The target is the PTS lactose/cellobiose transporter subunit IIA from Eubacteriales.

Target sequence: MADVTKLSECAMQIVTYAGCAKSCYMQALQEAKKGNWELVEPRIKEGEQFYRQAHEQHGEILLNEVNTLEPQITLLMSHAEDQIMAAELVRVLVEELIEIYTNQKGA

Starting minibinder sequence: SPSEMVATVALEEIVEFIEFIGELKEELAEVRRRLREAREAGDEEEAERLKRKEDILELQLENAPIALKVMIDFFRKAVEKAIKDAQ

Modelled complex:
């Protein structure tokens, strides 16, 4: 039987670190828009570090335990999983947008 | 700073969770209204579906303060770390 407090602690870490990853990726995009190319890669790498922390926490919670337990925990954990996926999508889109800005500057 | 970013994002997540609690309260009120209507109409399948939804929402709202206390404790620790890192 899952401990609501312990599962909430894990979910809070996941959502927070995934949010940090997204923020880092968006900051990298802003640096690219300003032409500060030297700052883009450090921001992406910082986002990757936060993403790994979120993903590691997610791996410590078996999904089947979440799906079979408290509805409140399932929703909070589903939100955490959504944030991990959102962080990955943001990274992909940011990298594409950065390439567009680089090609425009080079043109 | 990394530690300031963690605290900022944690606060944003708390605000979103409070807003989500408000949305759950509104959904519960709507489910209760629909349950009354289904019972008055004799629609037993819809009434049972809505009753299960009501039970889930009530449990979510019962557990929400526990989750919120956990989120606030996480935020406090993140702020303490950000202050230490700034010294």
């Amino acid at each position: 039987m899952a401990d609501v407090t312990k599962l909430s602690e894990c979910a809070m870490q996941i959502v927070t670190y995934a949010g940090c990853a997204k923020s880092c990726y968006m900051q990298a995009l802003q640096e690219a828009k300003k032409g500060n190319w030297e700052l883009v890669e450090p921001r992406i790498k910082e986002g990757e570090q936060f993403y790994r922390q979120a993903h590691e926490q997610h791996g410590e919670i078996l999904l089947n335990e979440v799906n079979t337990l408290e509805p409140q925990i399932t929703l909070l954990m589903s939100h955490a999983e959504d944030q991990i996926m959102a962080a990955e999508l943001v990274r992909v889109l940011v990298e594409e947008l950065i390439e567009i800005y680089t090609n425009q500057k080079g043109a | 700073s990394p530690s300031e970013m963690v605290a900022t994002v944690a606060l944003e997540e708390i605000v979103e969770f409070i807003e989500f609690i408000g949305e759950l309260k509104e959904e519960l009120a709507e489910v209760r209204r629909r349950l009354r209507e289904a019972r008055e109409a004799g629609d037993e399948e819809e009434a049972e579906r809505l009753k299960r939804k009501e039970d889930i929402l009530e449990l979510q709202l019962e557990n929400a303060p526990i989750a919120l206390k956990v989120m606030i404790d996480f935020f406090r620790k993140a702020v303490e770390k950000a202050i230490k890192d700034a010294q």

Every effect is drawn from a comparison of predicted interfaces, so structures and outcomes alike are computed rather than measured.

The first trial makes the change A10I in helix 1 of the binder, where Ala10 grazes target Met12 and Thr16. The binder carrying A10I is predicted to underperform the parent sequence (the best design so far) in binding the target. The isoleucine variant cannot be placed reliably on the target, perhaps because a branched side chain needs more room than this site offers. Ala10 is retained.

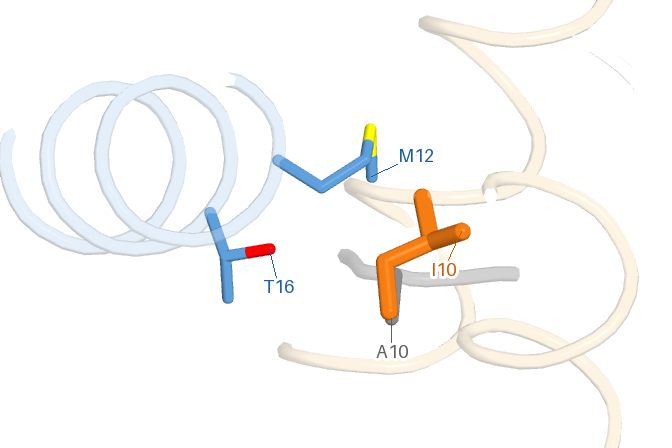
A10I beside target Met12 and Thr16, with the old side chain in gray, the new one in orange and target residues in blue. The close-ups each come from a single predicted structure, whose polar contacts are dashed; the text follows the consensus of the predictions, so the two can differ.

The second trial, V70H, alters a valine in binder helix 2 that rests against target Thr5, Ser8 and Glu9. For V70H, predicted binding is far lower, and the change is dropped. No dependable binding geometry emerges. The larger, more polar imidazole probably fits poorly where valine lies close against the target helix.

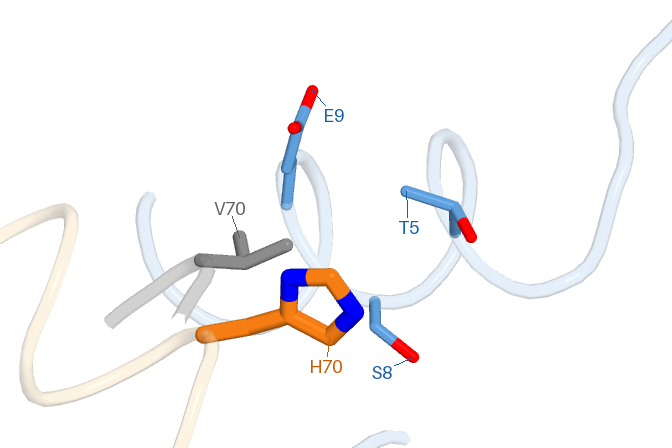
V70H with target Thr5, Ser8 and Glu9.

E13D shortens binder Glu13, which contacts target Val15 and hydrogen-bonds to target His79. Against the target, E13D is expected to make a much worse binder, and the variant has no well-defined bound position. Aspartate keeps the charge but lacks one methylene, which suggests that the carboxylate needs the full length of glutamate to reach the histidine. Glu13 stays.

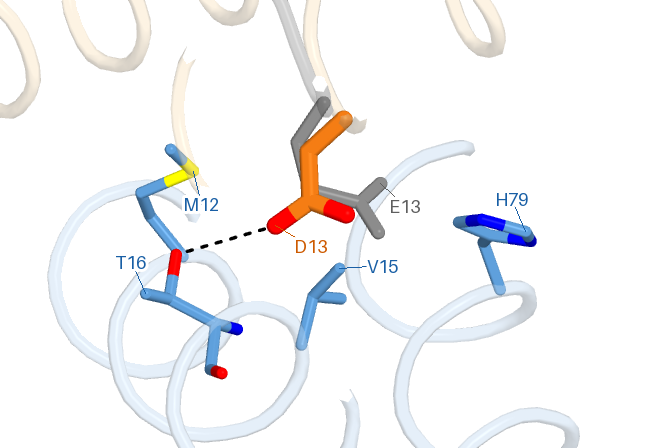
E13D with target Met12, Val15, Thr16 and His79.

The fourth trial combines N63S and V70L. Binder Asn63 touches target Gln72, while binder Val70 meets target Thr5, Ser8 and Glu9. Our calculations indicate that the pair strongly disfavors complex formation, and neither change is kept. The arrangement of the complex becomes uncertain. Crowding at position 70 would agree with the histidine result, but the serine may also contribute.

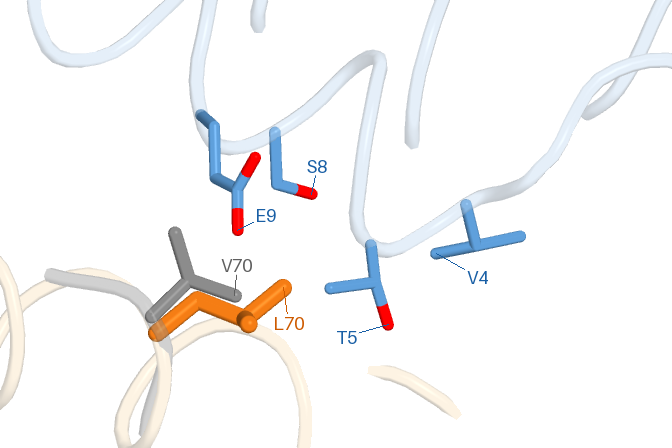
V70L laid onto the earlier design's pose, with target Val4, Thr5, Ser8 and Glu9.

L59K places a charge at binder Leu59, which lies against target Pro71. The L59K variant is predicted to bind about as well as the parent sequence, which remains in place. Lys59 makes no persistent target contact. Binder Ile56 and Gln60 also lose target Pro71, and binder Asn63 loses target Gln72, while binder Leu24 gains target Leu75. The lost contacts appear either to matter little or to be offset by the new one.

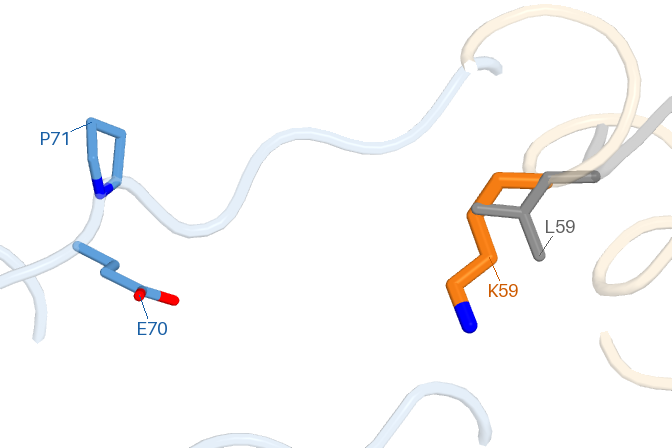
L59K with target Glu70 and Pro71.

The sixth trial pairs M5E with F74I. Binder Met5 covers target Cys20, Cys24 and Phe50, and binder Phe74 spans target Met12, Gln13 and Thr16. The binder bearing both changes is modelled to engage the target far less tightly than the parent sequence does, and is set aside. No reliable complex is obtained. A carboxylate on a nonpolar patch and the loss of a broad aromatic surface could each be costly, and this trial cannot separate them.

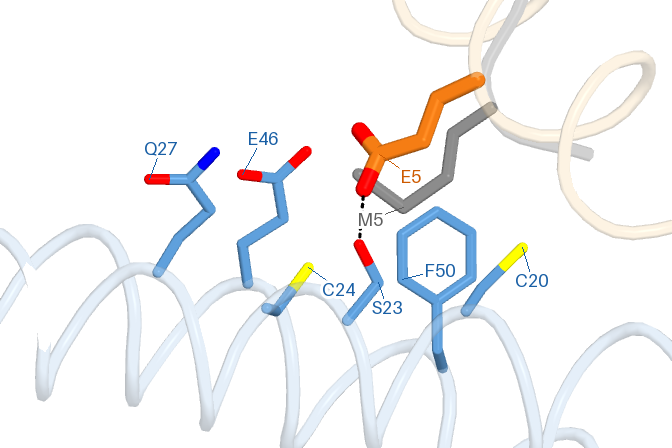
M5E with target Cys20, Ser23, Cys24, Gln27, Glu46 and Phe50.

I14V removes one carbon from binder Ile14, which has only marginal contact with target Met12. The binder carrying I14V outperforms the parent sequence in predicted binding and takes its place. Val14 brushes the same methionine just as lightly, so the contacts do not explain the gain.

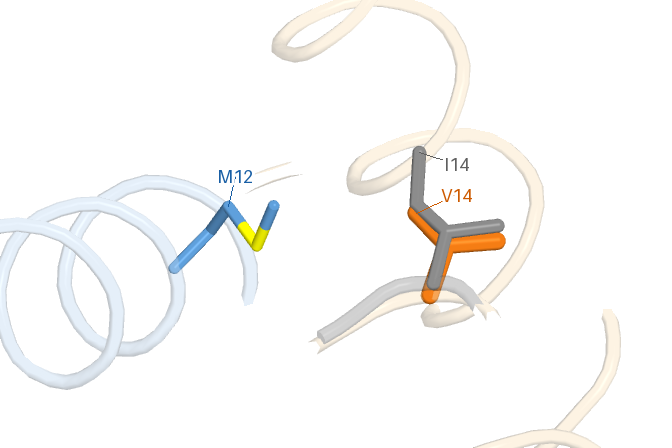
I14V beside target Met12.

The eighth trial applies A10T and V14L to this new parent sequence. Binder Ala10 and Val14 both lightly touch target Met12, and the alanine also grazes target Thr16. For this pair, computed binding is far lower, and both changes are discarded. The variant finds no convincing placement. Both side chains grow beside the same target methionine, so crowding is plausible, as with A10I, although neither change can be blamed alone.

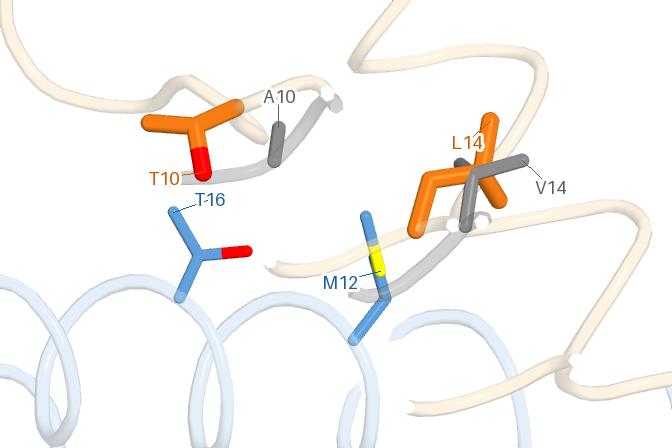
A10T and V14L laid onto the earlier design's pose, with target Met12 and Thr16.

V6Q introduces an amide at binder Val6, which sits against the rings of target Tyr17 and Phe50. Against the target, V6Q is predicted to make a worse binder, so Val6 stays. Gln6 contacts target Thr16 and Cys20 instead, and binder Met5 also loses target Phe50. The polar side chain probably disrupts a small hydrophobic cluster around that phenylalanine.

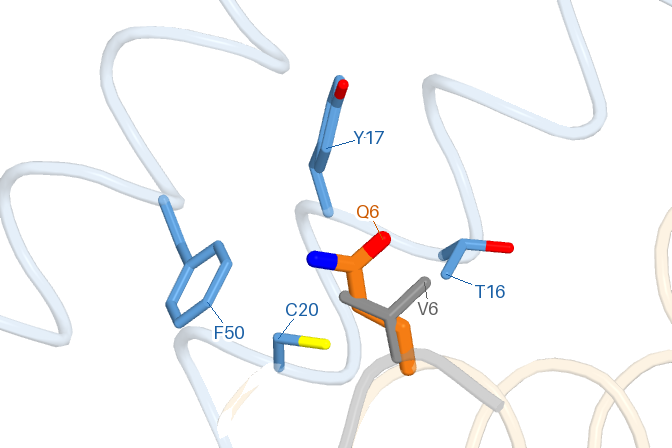
V6Q with target Thr16, Tyr17, Cys20 and Phe50.

The tenth trial, V14E, again alters binder Val14 at the edge of target Met12. Our calculations indicate that V14E strongly disfavors complex formation, and valine is retained. The bound orientation is no longer well determined. A likely cause is the cost of stripping water from a carboxylate beside a nonpolar side chain, although the greater length of glutamate may also matter.

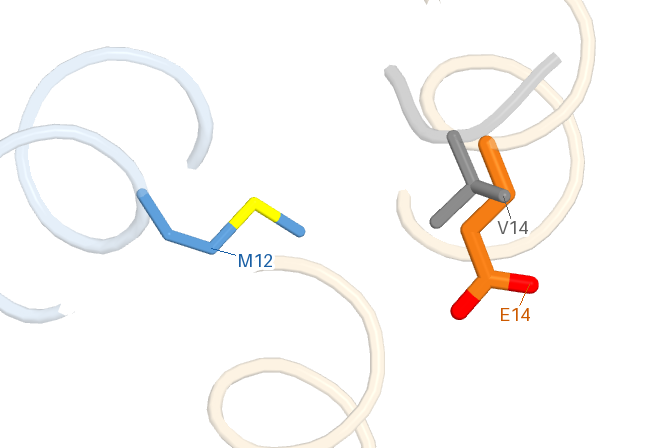
V14E laid onto the earlier design's pose, with target Met12.

F20M replaces binder Phe20, whose ring leans on target Leu75. The F20M variant is expected to bind the target far better, and it becomes the parent sequence. Met20 keeps the leucine contact and also reaches target His79, although binder Val6 loses target Tyr17. A flexible, unbranched thioether may follow the surface between the leucine and histidine more closely than a rigid ring can.

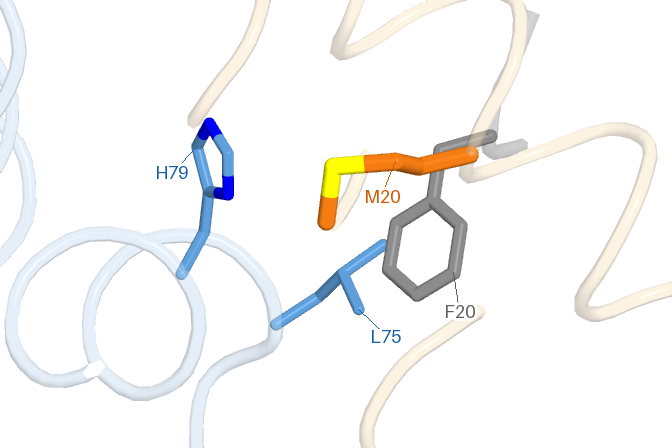
F20M with target Leu75 and His79.

N63F enlarges binder Asn63, which in the current parent sequence contacts target Val4. The binder bearing N63F is predicted to engage the target less tightly than the parent sequence does, and is not kept. Phe63 touches target Met1, Val4 and Gln72, so lost contact does not account for the result. The target's N-terminus and a polar glutamine may simply make a poor pocket for an aromatic ring.

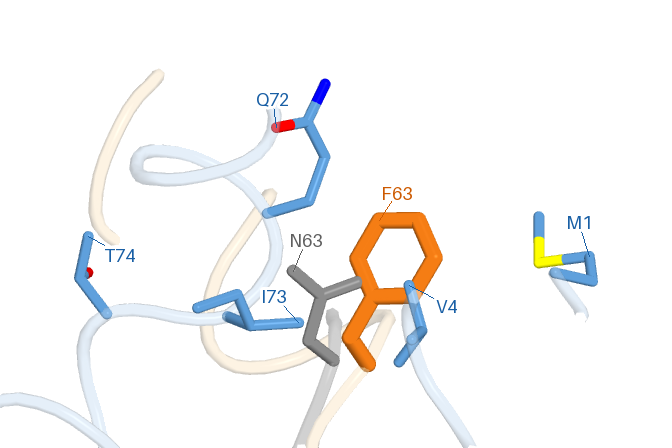
N63F with target Met1, Val4, Gln72, Ile73 and Thr74.

The thirteenth trial, A67F, lies one turn further along helix 2, where binder Ala67 meets target Leu76. The binder carrying A67F falls far short of the parent sequence in computed binding, so alanine remains. Phe67 contacts target Val4, Gln72 and Leu76, but binder Asn63 and Ile66 lose target Val4, and binder Val70 loses target Thr5. The ring seems to act as a wedge, lifting its neighbors off the target's first helix.

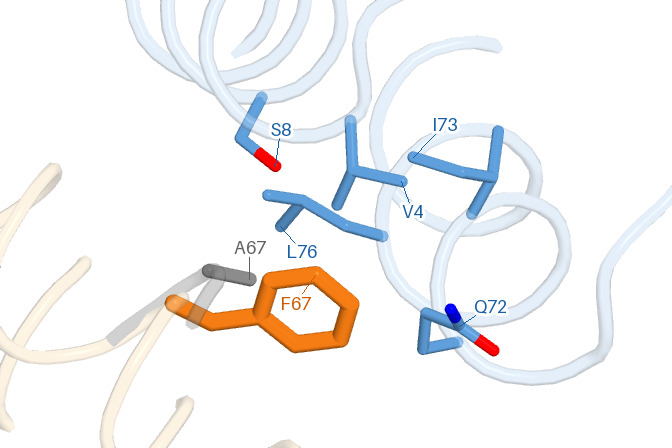
A67F with target Val4, Ser8, Gln72, Ile73 and Leu76.

M20H and N63D are tested together. Binder Met20 lies across target Leu75 and His79, and binder Asn63 touches target Val4. For this pair, modelled binding is lower, and the parent sequence stands. His20 keeps only target Leu75, while Asp63 contacts target Val4 and Gln72. Like phenylalanine, the histidine ring misses target His79, which may explain the decline, but the new charge at position 63 could also be responsible.

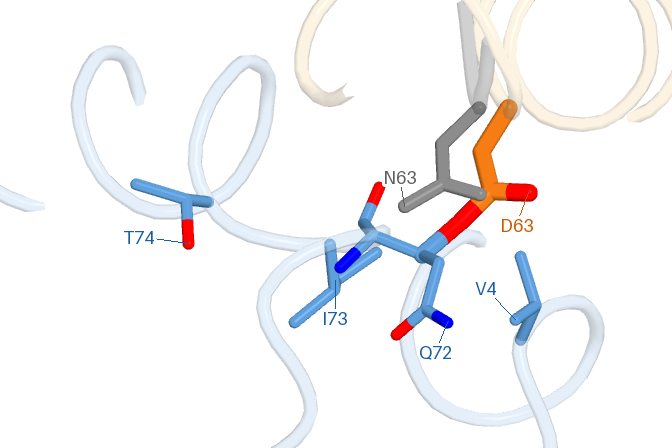
N63D with target Val4, Gln72, Ile73 and Thr74.

The fifteenth trial combines L11G and E16T in helix 1. Binder Leu11 has no lasting contact with the target, whereas binder Glu16 rests against target His79. Against the target, the pair is predicted to make a better binder, and both changes are carried forward. Gly11 remains out of contact, and binder Thr16 only skims the histidine. The contacts offer no clear explanation, and neither change can be credited separately.

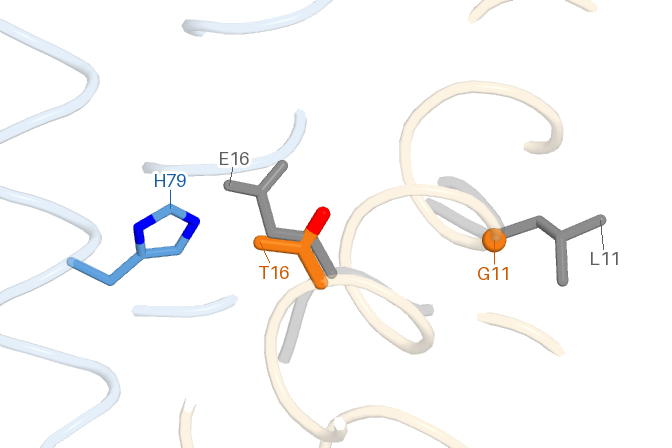
E16T and L11G, with target His79.

V14I and L24V alter two lightly engaged binder residues, Val14 beside target Met12 and Leu24 beside target Leu75. Our calculations indicate that the pair is roughly neutral toward complex formation, and it is not adopted. Ile14 still only grazes the methionine, Val24 settles against the leucine, and binder Leu59 gains target Ile73. Since valine was previously favored at position 14, a loss there may be balanced by a gain at position 24.

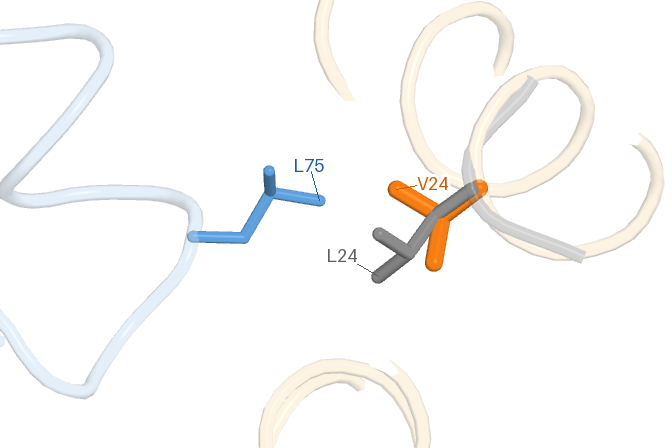
L24V beside target Leu75.

M5L exchanges one hydrophobic side chain for another at binder Met5, which contacts target Cys20, Cys24 and Phe50. The M5L variant is predicted to bind about as well as the parent sequence, which is retained. Leu5 keeps target Cys20 and Phe50 and trades target Cys24 for Ser23. This patch appears to accept either nonpolar shape.

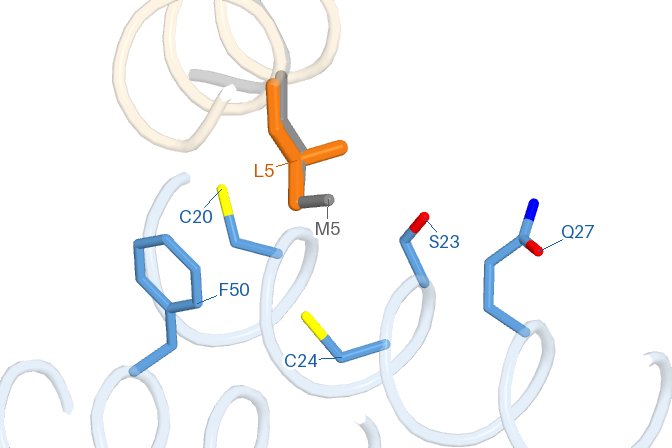
M5L with target Cys20, Ser23, Cys24, Gln27 and Phe50.

The best design of the series carries L11G, I14V, E16T and F20M, and is predicted to bind far better than the starting design, with a confidently modelled interface.

Final sequence: SPSEMVATVAGEEVVTFIEMIGELKEELAEVRRRLREAREAGDEEEAERLKRKEDILELQLENAPIALKVMIDFFRKAVEKAIKDAQ

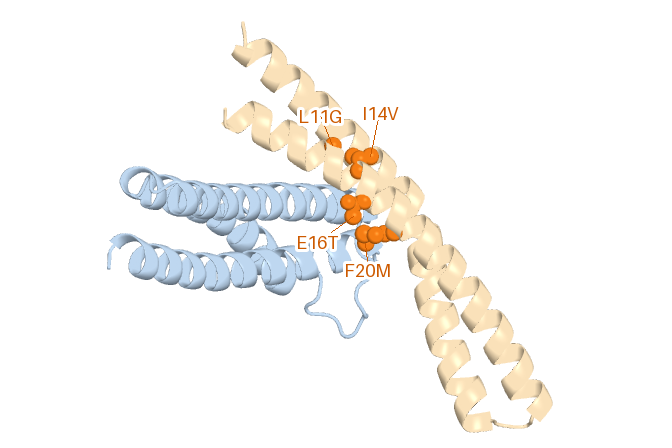
The whole final complex, with the target in pale blue, the binder in pale orange and the side chains that differ from the start as orange spheres.

Taken together, the predictions favor a binder that lays two closely fitted, largely nonpolar helical faces on this target. On helix 1, they favor methionine or leucine at position 5 and valine at position 6, over target Cys20 and Phe50, with binder Val9 alongside on target Thr16, Gly19 and Cys20. Position 13 is better served by glutamate, which hydrogen-bonds to target His79, than by aspartate. At position 20, a flexible methionine spanning target Leu75 and His79 gives the largest predicted gain. Near target Met12, compact residues are preferred, namely alanine at binder position 10 and valine at 14. Binder Gly11 and Thr16 are supported only as a pair.

On helix 2, the predictions favor alanine at position 67 against target Leu76, valine at 70 against target Thr5, Ser8 and Glu9, and asparagine over phenylalanine at 63. Binder Gln60, Ile66, Met71 and Phe74, with Phe17 from helix 1, complete the modelled interface, although none is varied alone. The predictions argue against added bulk at binder positions 10, 63, 67 and 70, a polar side chain at 6, and a negative charge at 14 or, less certainly, at 5. A larger side chain that touches more of this target does not necessarily improve predicted binding, particularly when it displaces its neighbors.